# Nanobody changes at the surface of a bacterial 23S rRNA intervening sequence protein

Target, the bacterial 23S rRNA intervening sequence protein or a domain of it: MKSYLDLEIYQSVFQLAAMVHRHSNTLPKIAQYELGSQVRRSAQSIRSNIVECYGRRRYKNEFVRFLVFAEASLLETEDHLKMIHELYPDQKWIALFADYQKLGKQLNSFISFVEKSWKTDNR

Starting nanobody: EVQLVESGGGLVQPGRSLTLSCAASGFDFRTTGMGWYRQAPGKQRELVAAISFGFTLYADSVKGRFTISRDNAKNSIYLQMNSLRPEDTALYYCAAIDNSTGDYSYWGQGTQVTVSS

In silico complex, binder last:
């Protein structure tokens, strides 16, 4: 059945958010409340914005708007991972940061595609 | 170097089907938006179908008849054209988005589709 679940970008976002959740549970308890909670929230926000943009895709301007929100949440997630690694150095944070940078390039390319190609009523 | 090579065009009767193929190289195929354009004699080039990240779109004139698909393993996109009509006669181009400009900047040489009795 066709749905947002079949989208490659959604699958990537879902897997990374799950990884952030699992890795944040390895932080010391104080960090789990603060940096851990923040990075989990921003990573889930990327996922939520992808679901939202799918639901709004009949309207190009709304489709792009929620993709840009996803891009902003992605930058926030990268920034949290940088601070987490600064305070609690571990190779897994470097690996997650690199994976989000790759996703960010993919998301930016997708925004370009939608801006150039997507034809709907302007709203 | 970016290369897009179309194939599969030809002469067919109305109501028949054709499959166009475009082999791509020289860029990150998995993340690049791609499409099929066509240009009939005396007309402007128009977008027929486009695909990125599982999202597809179609010109109104081909909805329900044409299907775009992508095979990442073969670095190829396809256009399945069913229920062909004489007005589908055109030179069909494969195109790819240049992410630095946000425009379709890479084009193949085109493959001719002619629908005639």
């Amino acid at each position: 059945m066709k749905s947002y679940l079949d989208l490659e970008i959604y699958q990537s976002v879902f897997q990374l958010a799950a990884m952030v959740h699992r890795h944040s549970n390895t932080l010391p308890k104080i960090a789990q409340y603060e940096l851990g909670s923040q990075v989990r929230r921003s990573a889930q926000s990327i996922r939520s914005n992808i679901v939202e943009c799918y639901g709004r895709r009949r309207y190009k301007n709304e489709f792009v708007r929620f993709l840009v929100f996803a891009e902003a949440s992605l930058l926030e997630t990268e920034d949290h991972l940088k601070m987490i690694h600064e305070l609690y150095p571990d190779q897994k944070w470097i690996a997650l940061f690199a994976d989000y940078q790759k996703l960010g390039k993919q998301l930016n390319s997708f925004i370009s595609f939608v801006e150039k190609s997507w034809k709907t009523d302007n709203r | 170097e970016v290369q897009l090579v179309e194939s599969g065009g030809g002469l067919v009767q109305p109501g028949r089907s054709l499959t166009l193929s475009c082999a791509a190289s020289g860029f990150d195929f998995r993340t690049t938006g791609m499409g099929w354009y066509r240009q009939a004699p005396g007309k402007q080039r128009e977008l027929v179908a486009a695909i990125s990240f599982g999202f597809t779109l179609y010109a109104d004139s081909v909805k329900g008849r044409f299907t775009i698909s992508r095979d990442n393993a073969k670095n190829s996109i396809y256009l399945q054209m069913n229920s062909l009509r004489p007005e589908d006669t055109a030179l069909y181009y494969c195109a790819a988005i240049d992410n630095s400009t946000g425009d379709y900047s890479y084009w193949g040489q085109g493959t001719q589709v002619t629908v005639s009795s």

The site centres on target residues Gln106 to Trp118, with Leu7 to Ile9 alongside. The nanobody's CDR2 loop covers target Phe110, Phe113 and Trp118, while CDR3 reaches target Ser109, Lys116 and Ser117. Numbering runs sequentially along each chain, not by an antibody scheme.

All structures and binding outcomes here come from computation, not from experiment. Each mutant changes only the nanobody and is built on and compared with the incumbent, the best design so far.

## The CDR2 and CDR3 contact face

The first mutant, Phe53 to Tyr with Phe55 to Arg, comes out behind the starting design in the prediction. Both phenylalanines rest against target Phe110, and Phe55 also meets target Leu7, Phe63 and Trp118. The mutant cannot be placed reliably, so its contacts are unknown, but a charge plausibly suits this largely nonpolar patch poorly.

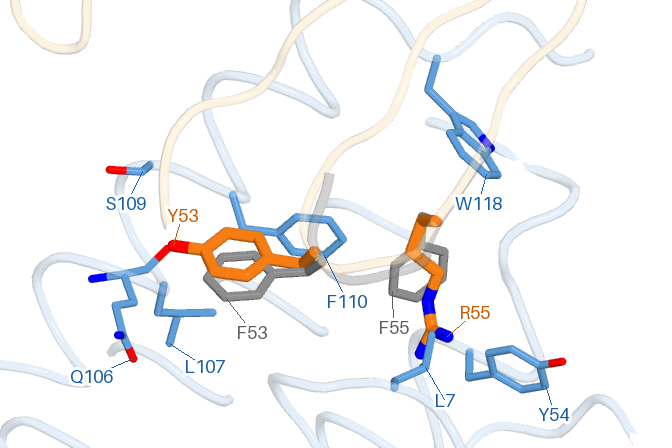
Phe53 to Tyr and Phe55 to Arg are laid onto the earlier pose, with old side chains gray, new ones orange, and target residues including Leu7, Phe110 and Trp118 blue. Dashes in these pictures mark polar contacts in a single prediction; the discussion ignores those that don't recur across predictions.

Phe53 to Leu with Asp103 to Tyr leaves predicted binding about level and is not kept. Leu53 retains packing against target Ile9, Gln106 and Phe110, while Tyr103 replaces a salt bridge to target Lys116 with a hydrogen bond and packing. The pose shifts, and gains and losses elsewhere may cancel.

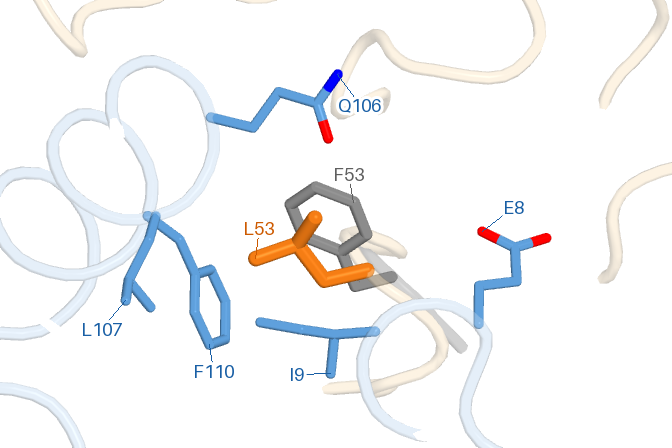
Phe53 to Leu is shown beside target Ile9, Gln106 and Phe110.

Ala50 to Lys with Asn99 to Gly is predicted to impair binding. The small Ala50 lies against target Phe113, and Asn99 hydrogen-bonds to target Ser109. No dependable pose emerges. Lysine may crowd the aromatic ring, and glycine has no side chain to offer the serine.

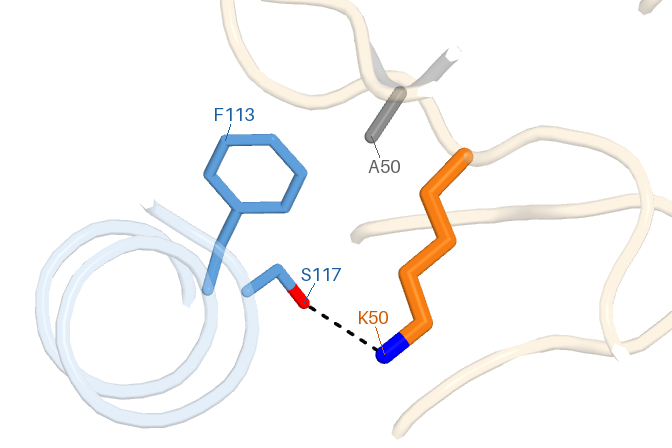
Ala50 to Lys appears with target Phe113 and Ser117.

Ser52 to Met with Tyr104 to Trp comes out ahead in the prediction and becomes the incumbent. Met52 keeps serine's contacts with target Phe110 and Phe113 and adds Ser109. Trp104 gives up tyrosine's contacts with target Lys116 and Ser117 to lie against Phe113. More nonpolar cover for these rings is a likely reason, though neither change is isolated.

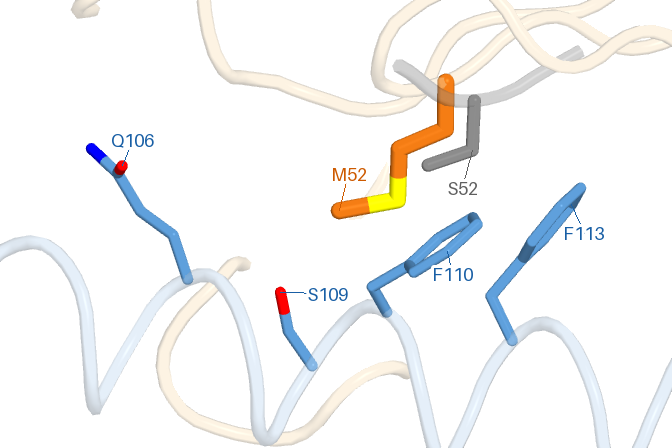
Ser52 to Met is shown among target Ser109, Phe110 and Phe113.

## CDR1 and neighbouring loop positions

Arg30 to Ser with Ser100 to Thr makes little difference to predicted binding and is set aside. Arg30 only grazes target Glu8 and Gln11, and Ser30 still grazes Glu8. Position 100 has no lasting contact in either form.

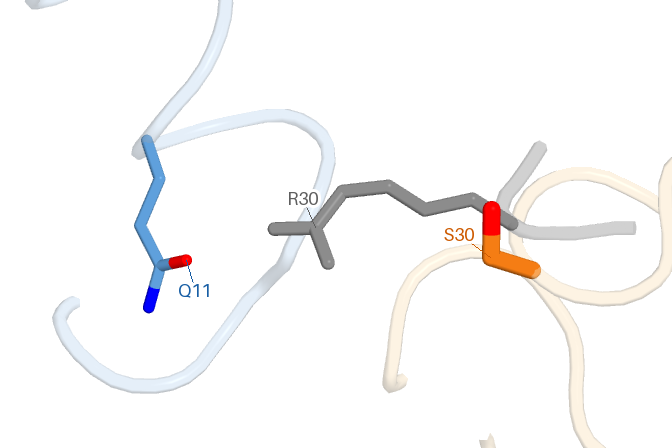
Arg30 to Ser appears near target Gln11.

Asp28 to Glu with Phe53 to Tyr falls behind in the prediction. Despite keeping the charge, Glu28 loses the incumbent's salt bridge to target Lys102. Tyr53 holds a backbone hydrogen bond to target Glu8 but leaves Ile9, and nanobody Thr31 loses its hydrogen bond to target Gln106. Either change could be responsible.

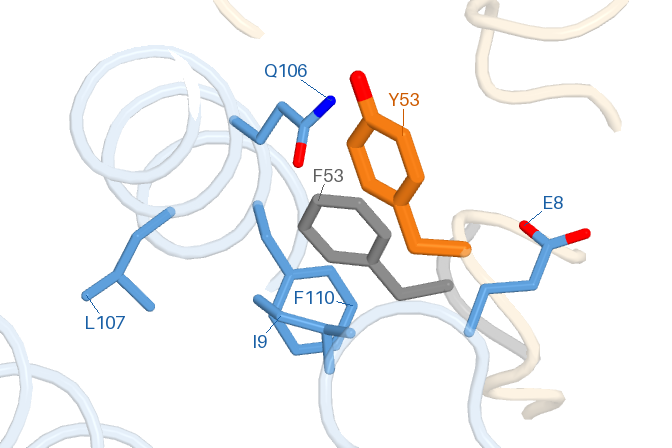
Phe53 to Tyr is drawn with target Glu8, Ile9, Gln106 and Phe110.

## Around target Trp118

With Thr56 to Val and Leu57 to Tyr, predicted binding is essentially unchanged, and the incumbent stays. Position 56 merely brushes target Trp118 either way. Tyr57 keeps target Trp118 but exchanges Phe113 and Ser117 for Lys119 and Thr120, apparently an even trade.

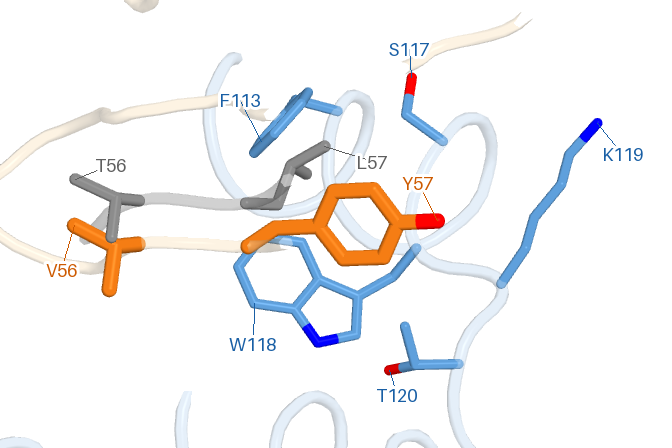
Thr56 to Val and Leu57 to Tyr appear beside target Phe113 and Ser117 through Thr120.

Phe55 to Val with Asp103 to Glu is predicted to improve binding, and both changes carry forward. Val55 trades phenylalanine's broad contacts for target Phe110 and Phe113 alone, while Glu103 preserves the salt bridge to target Lys116. Nanobody Phe53 and Asn99 gain packing, although Thr31 and Asn72 lose hydrogen bonds. The smaller valine may let neighbours settle, or the longer acid may reach its partner more easily.

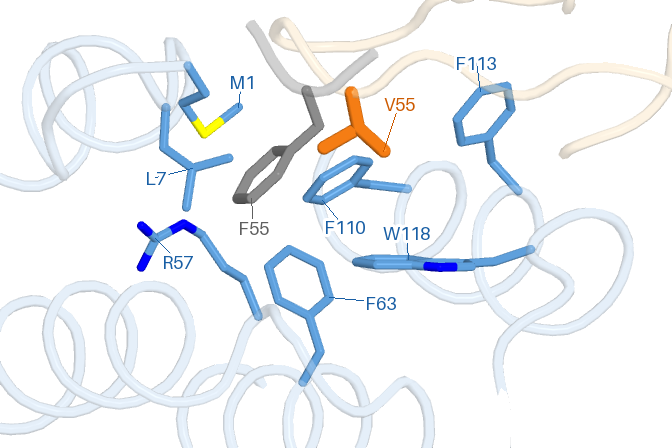
Phe55 to Val is shown with target Leu7, Phe63, Phe110, Phe113 and Trp118.

## The helix from target Ser109 to Phe113

Met52 to Phe with Asn99 to Pro comes out far behind in the prediction. Phe52 touches the same target residues as methionine, but Pro99 loses the hydrogen bond to target Ser109 and hardly reaches the surface. Proline may distort CDR3, or the rigid ring at 52 may fit poorly.

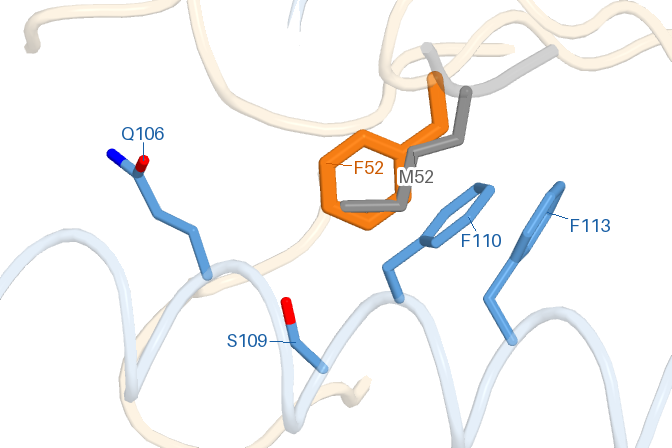
Met52 to Phe appears against target Ser109, Phe110 and Phe113.

Met52 to Leu with Asn99 to Glu roughly ties the incumbent in the prediction and is not adopted. Leu52 preserves methionine's contacts, while Glu99 only skims target Ser109. Losing that hydrogen bond therefore need not be costly in itself.

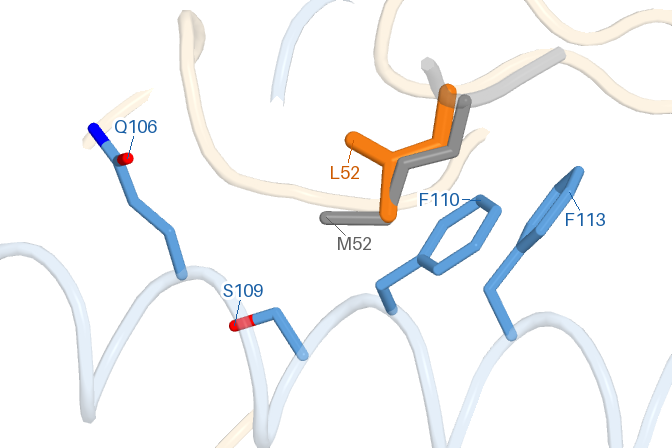
Met52 to Leu is drawn beside target Ser109, Phe110 and Phe113.

Met52 to Lys with Asn99 to Asp is predicted to impair binding severely. The mutant has no trustworthy pose from which to read contacts. Burying a charge where methionine covers target Phe110 and Phe113 is a plausible cause, although aspartate near target Ser109 may contribute.

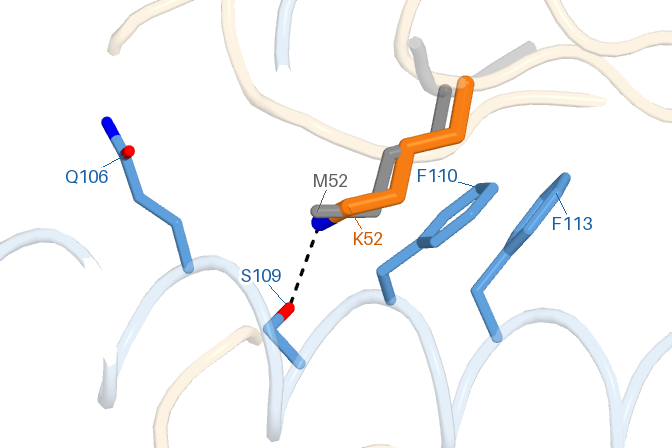
Met52 to Lys is shown with target Gln106, Ser109, Phe110 and Phe113.

Ile97 to Met with Ser105 to Gly comes out far ahead in the prediction and takes over as incumbent. The longer, unbranched Met97 keeps isoleucine's contact with target Phe113 and extends to Ser112. Nanobody position 105 makes no stable contact before or after, but glycine could help by relaxing the loop, so the gain belongs to the pair.

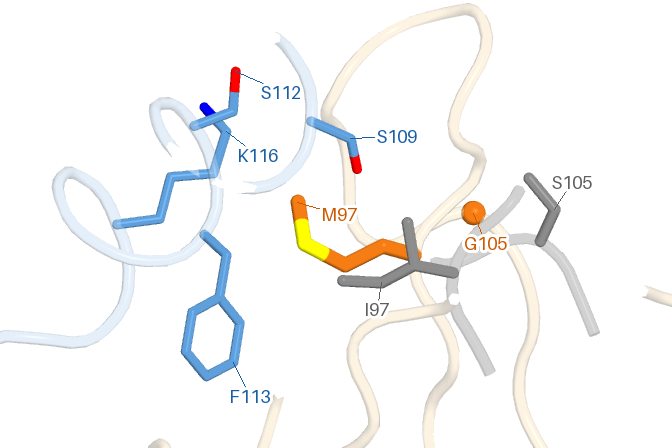
Ile97 to Met and Ser105 to Gly appear with target Ser109, Ser112, Phe113 and Lys116.

## The CDR2 turn and its flanks

Phe53 to Tyr with Gly54 to Ser lands far behind in the prediction. Both positions lose their backbone hydrogen bonds to target Glu8, and Ser54 bonds instead to the backbone of target Asp6. Tyr53 also leaves target Ile9 and Gln106, suggesting that the turn no longer seats as well.

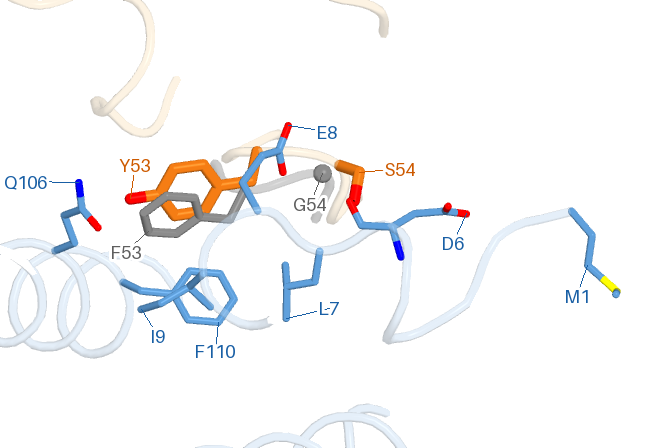
Phe53 to Tyr and Gly54 to Ser are drawn near target Asp6, Glu8, Ile9 and Phe110.

Ile51 to Asn with Leu57 to Tyr is predicted to impair binding greatly. Asn51 loses only a faint contact with target Phe113, while Tyr57 keeps leucine's partners and adds a hydrogen bond to the backbone of target Ser117. These contacts do not explain the drop. Since Tyr57 is tolerated in an earlier mutant, Ile51 may support the loop from within.

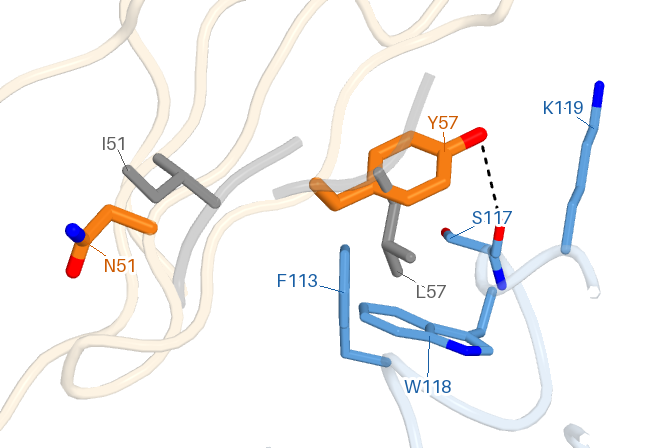
Ile51 to Asn and Leu57 to Tyr appear beside target Phe113, Ser117 and Trp118.

Met52 to Leu with Phe53 to Tyr comes out behind in the prediction. Leu52 loses target Ser109, and Tyr53 hydrogen-bonds to that serine but stops packing against target Glu8 and Ile9. Every mutant carrying Tyr53 trails, which suggests that the added hydroxyl is unwelcome, although it is never tested alone.

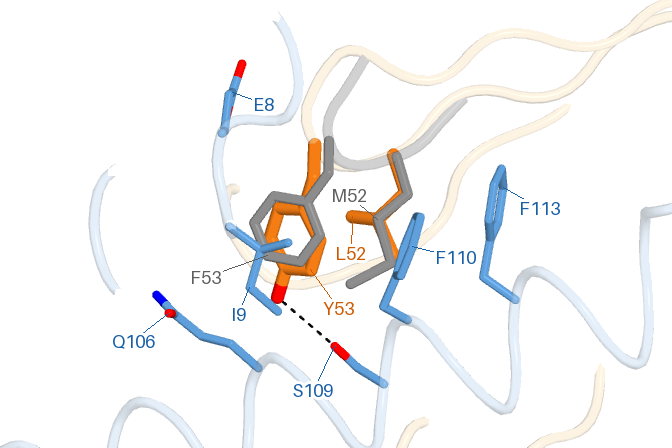
Met52 to Leu and Phe53 to Tyr are shown among target Glu8, Ile9, Ser109 and Phe110.

Ala50 to Ile with Phe53 to His is predicted to impair binding sharply, and no reliable pose is found. Isoleucine may be too bulky where alanine meets target Phe113, and the more polar histidine may replace phenylalanine poorly against target Ile9 and Phe110.

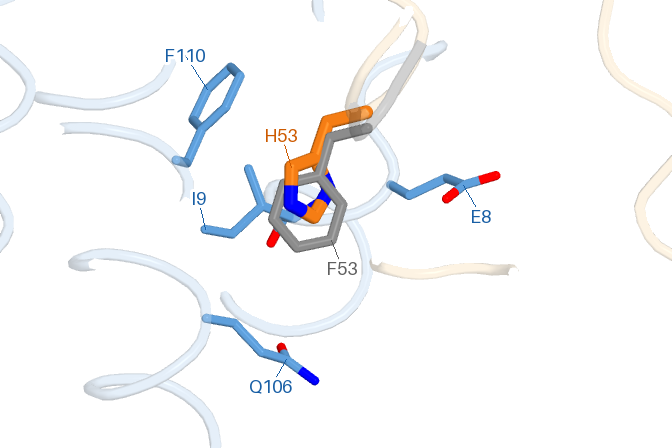
Phe53 to His appears with target Glu8, Ile9, Gln106 and Phe110.

## The whole interface

The best design carries Ser52 to Met, Phe55 to Val, Ile97 to Met, Asp103 to Glu, Tyr104 to Trp and Ser105 to Gly. It comes out far ahead of the start in the prediction, with a confidently modelled interface.

Final nanobody: EVQLVESGGGLVQPGRSLTLSCAASGFDFRTTGMGWYRQAPGKQRELVAAIMFGVTLYADSVKGRFTISRDNAKNSIYLQMNSLRPEDTALYYCAAMDNSTGEWGYWGQGTQVTVSS

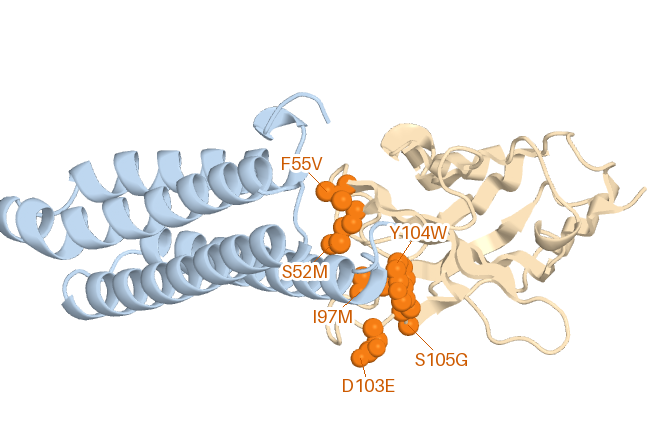
The final complex shows the target in pale blue and the nanobody in pale orange, with changed side chains as orange spheres.

The predictions favor nonpolar cover over target Phe110 and Phe113. On the nanobody, this means a small Ala50, flexible methionines at 52 and 97, a compact Val55, Leu57, and aromatic Phe53 and Trp104. Around this core they favor the Phe53 and Gly54 backbone bonded to target Glu8, an acid at 103 facing target Lys116, and Asn99 beside target Ser109, though that hydrogen bond appears dispensable.

Because changes come in pairs, the cautions are inferences. The predictions argue against positive charge at nanobody positions 50, 52 and 55, bulk at 50, polar rings at 53, proline or aspartate at 99, and polar replacements for Ile51 or Gly54.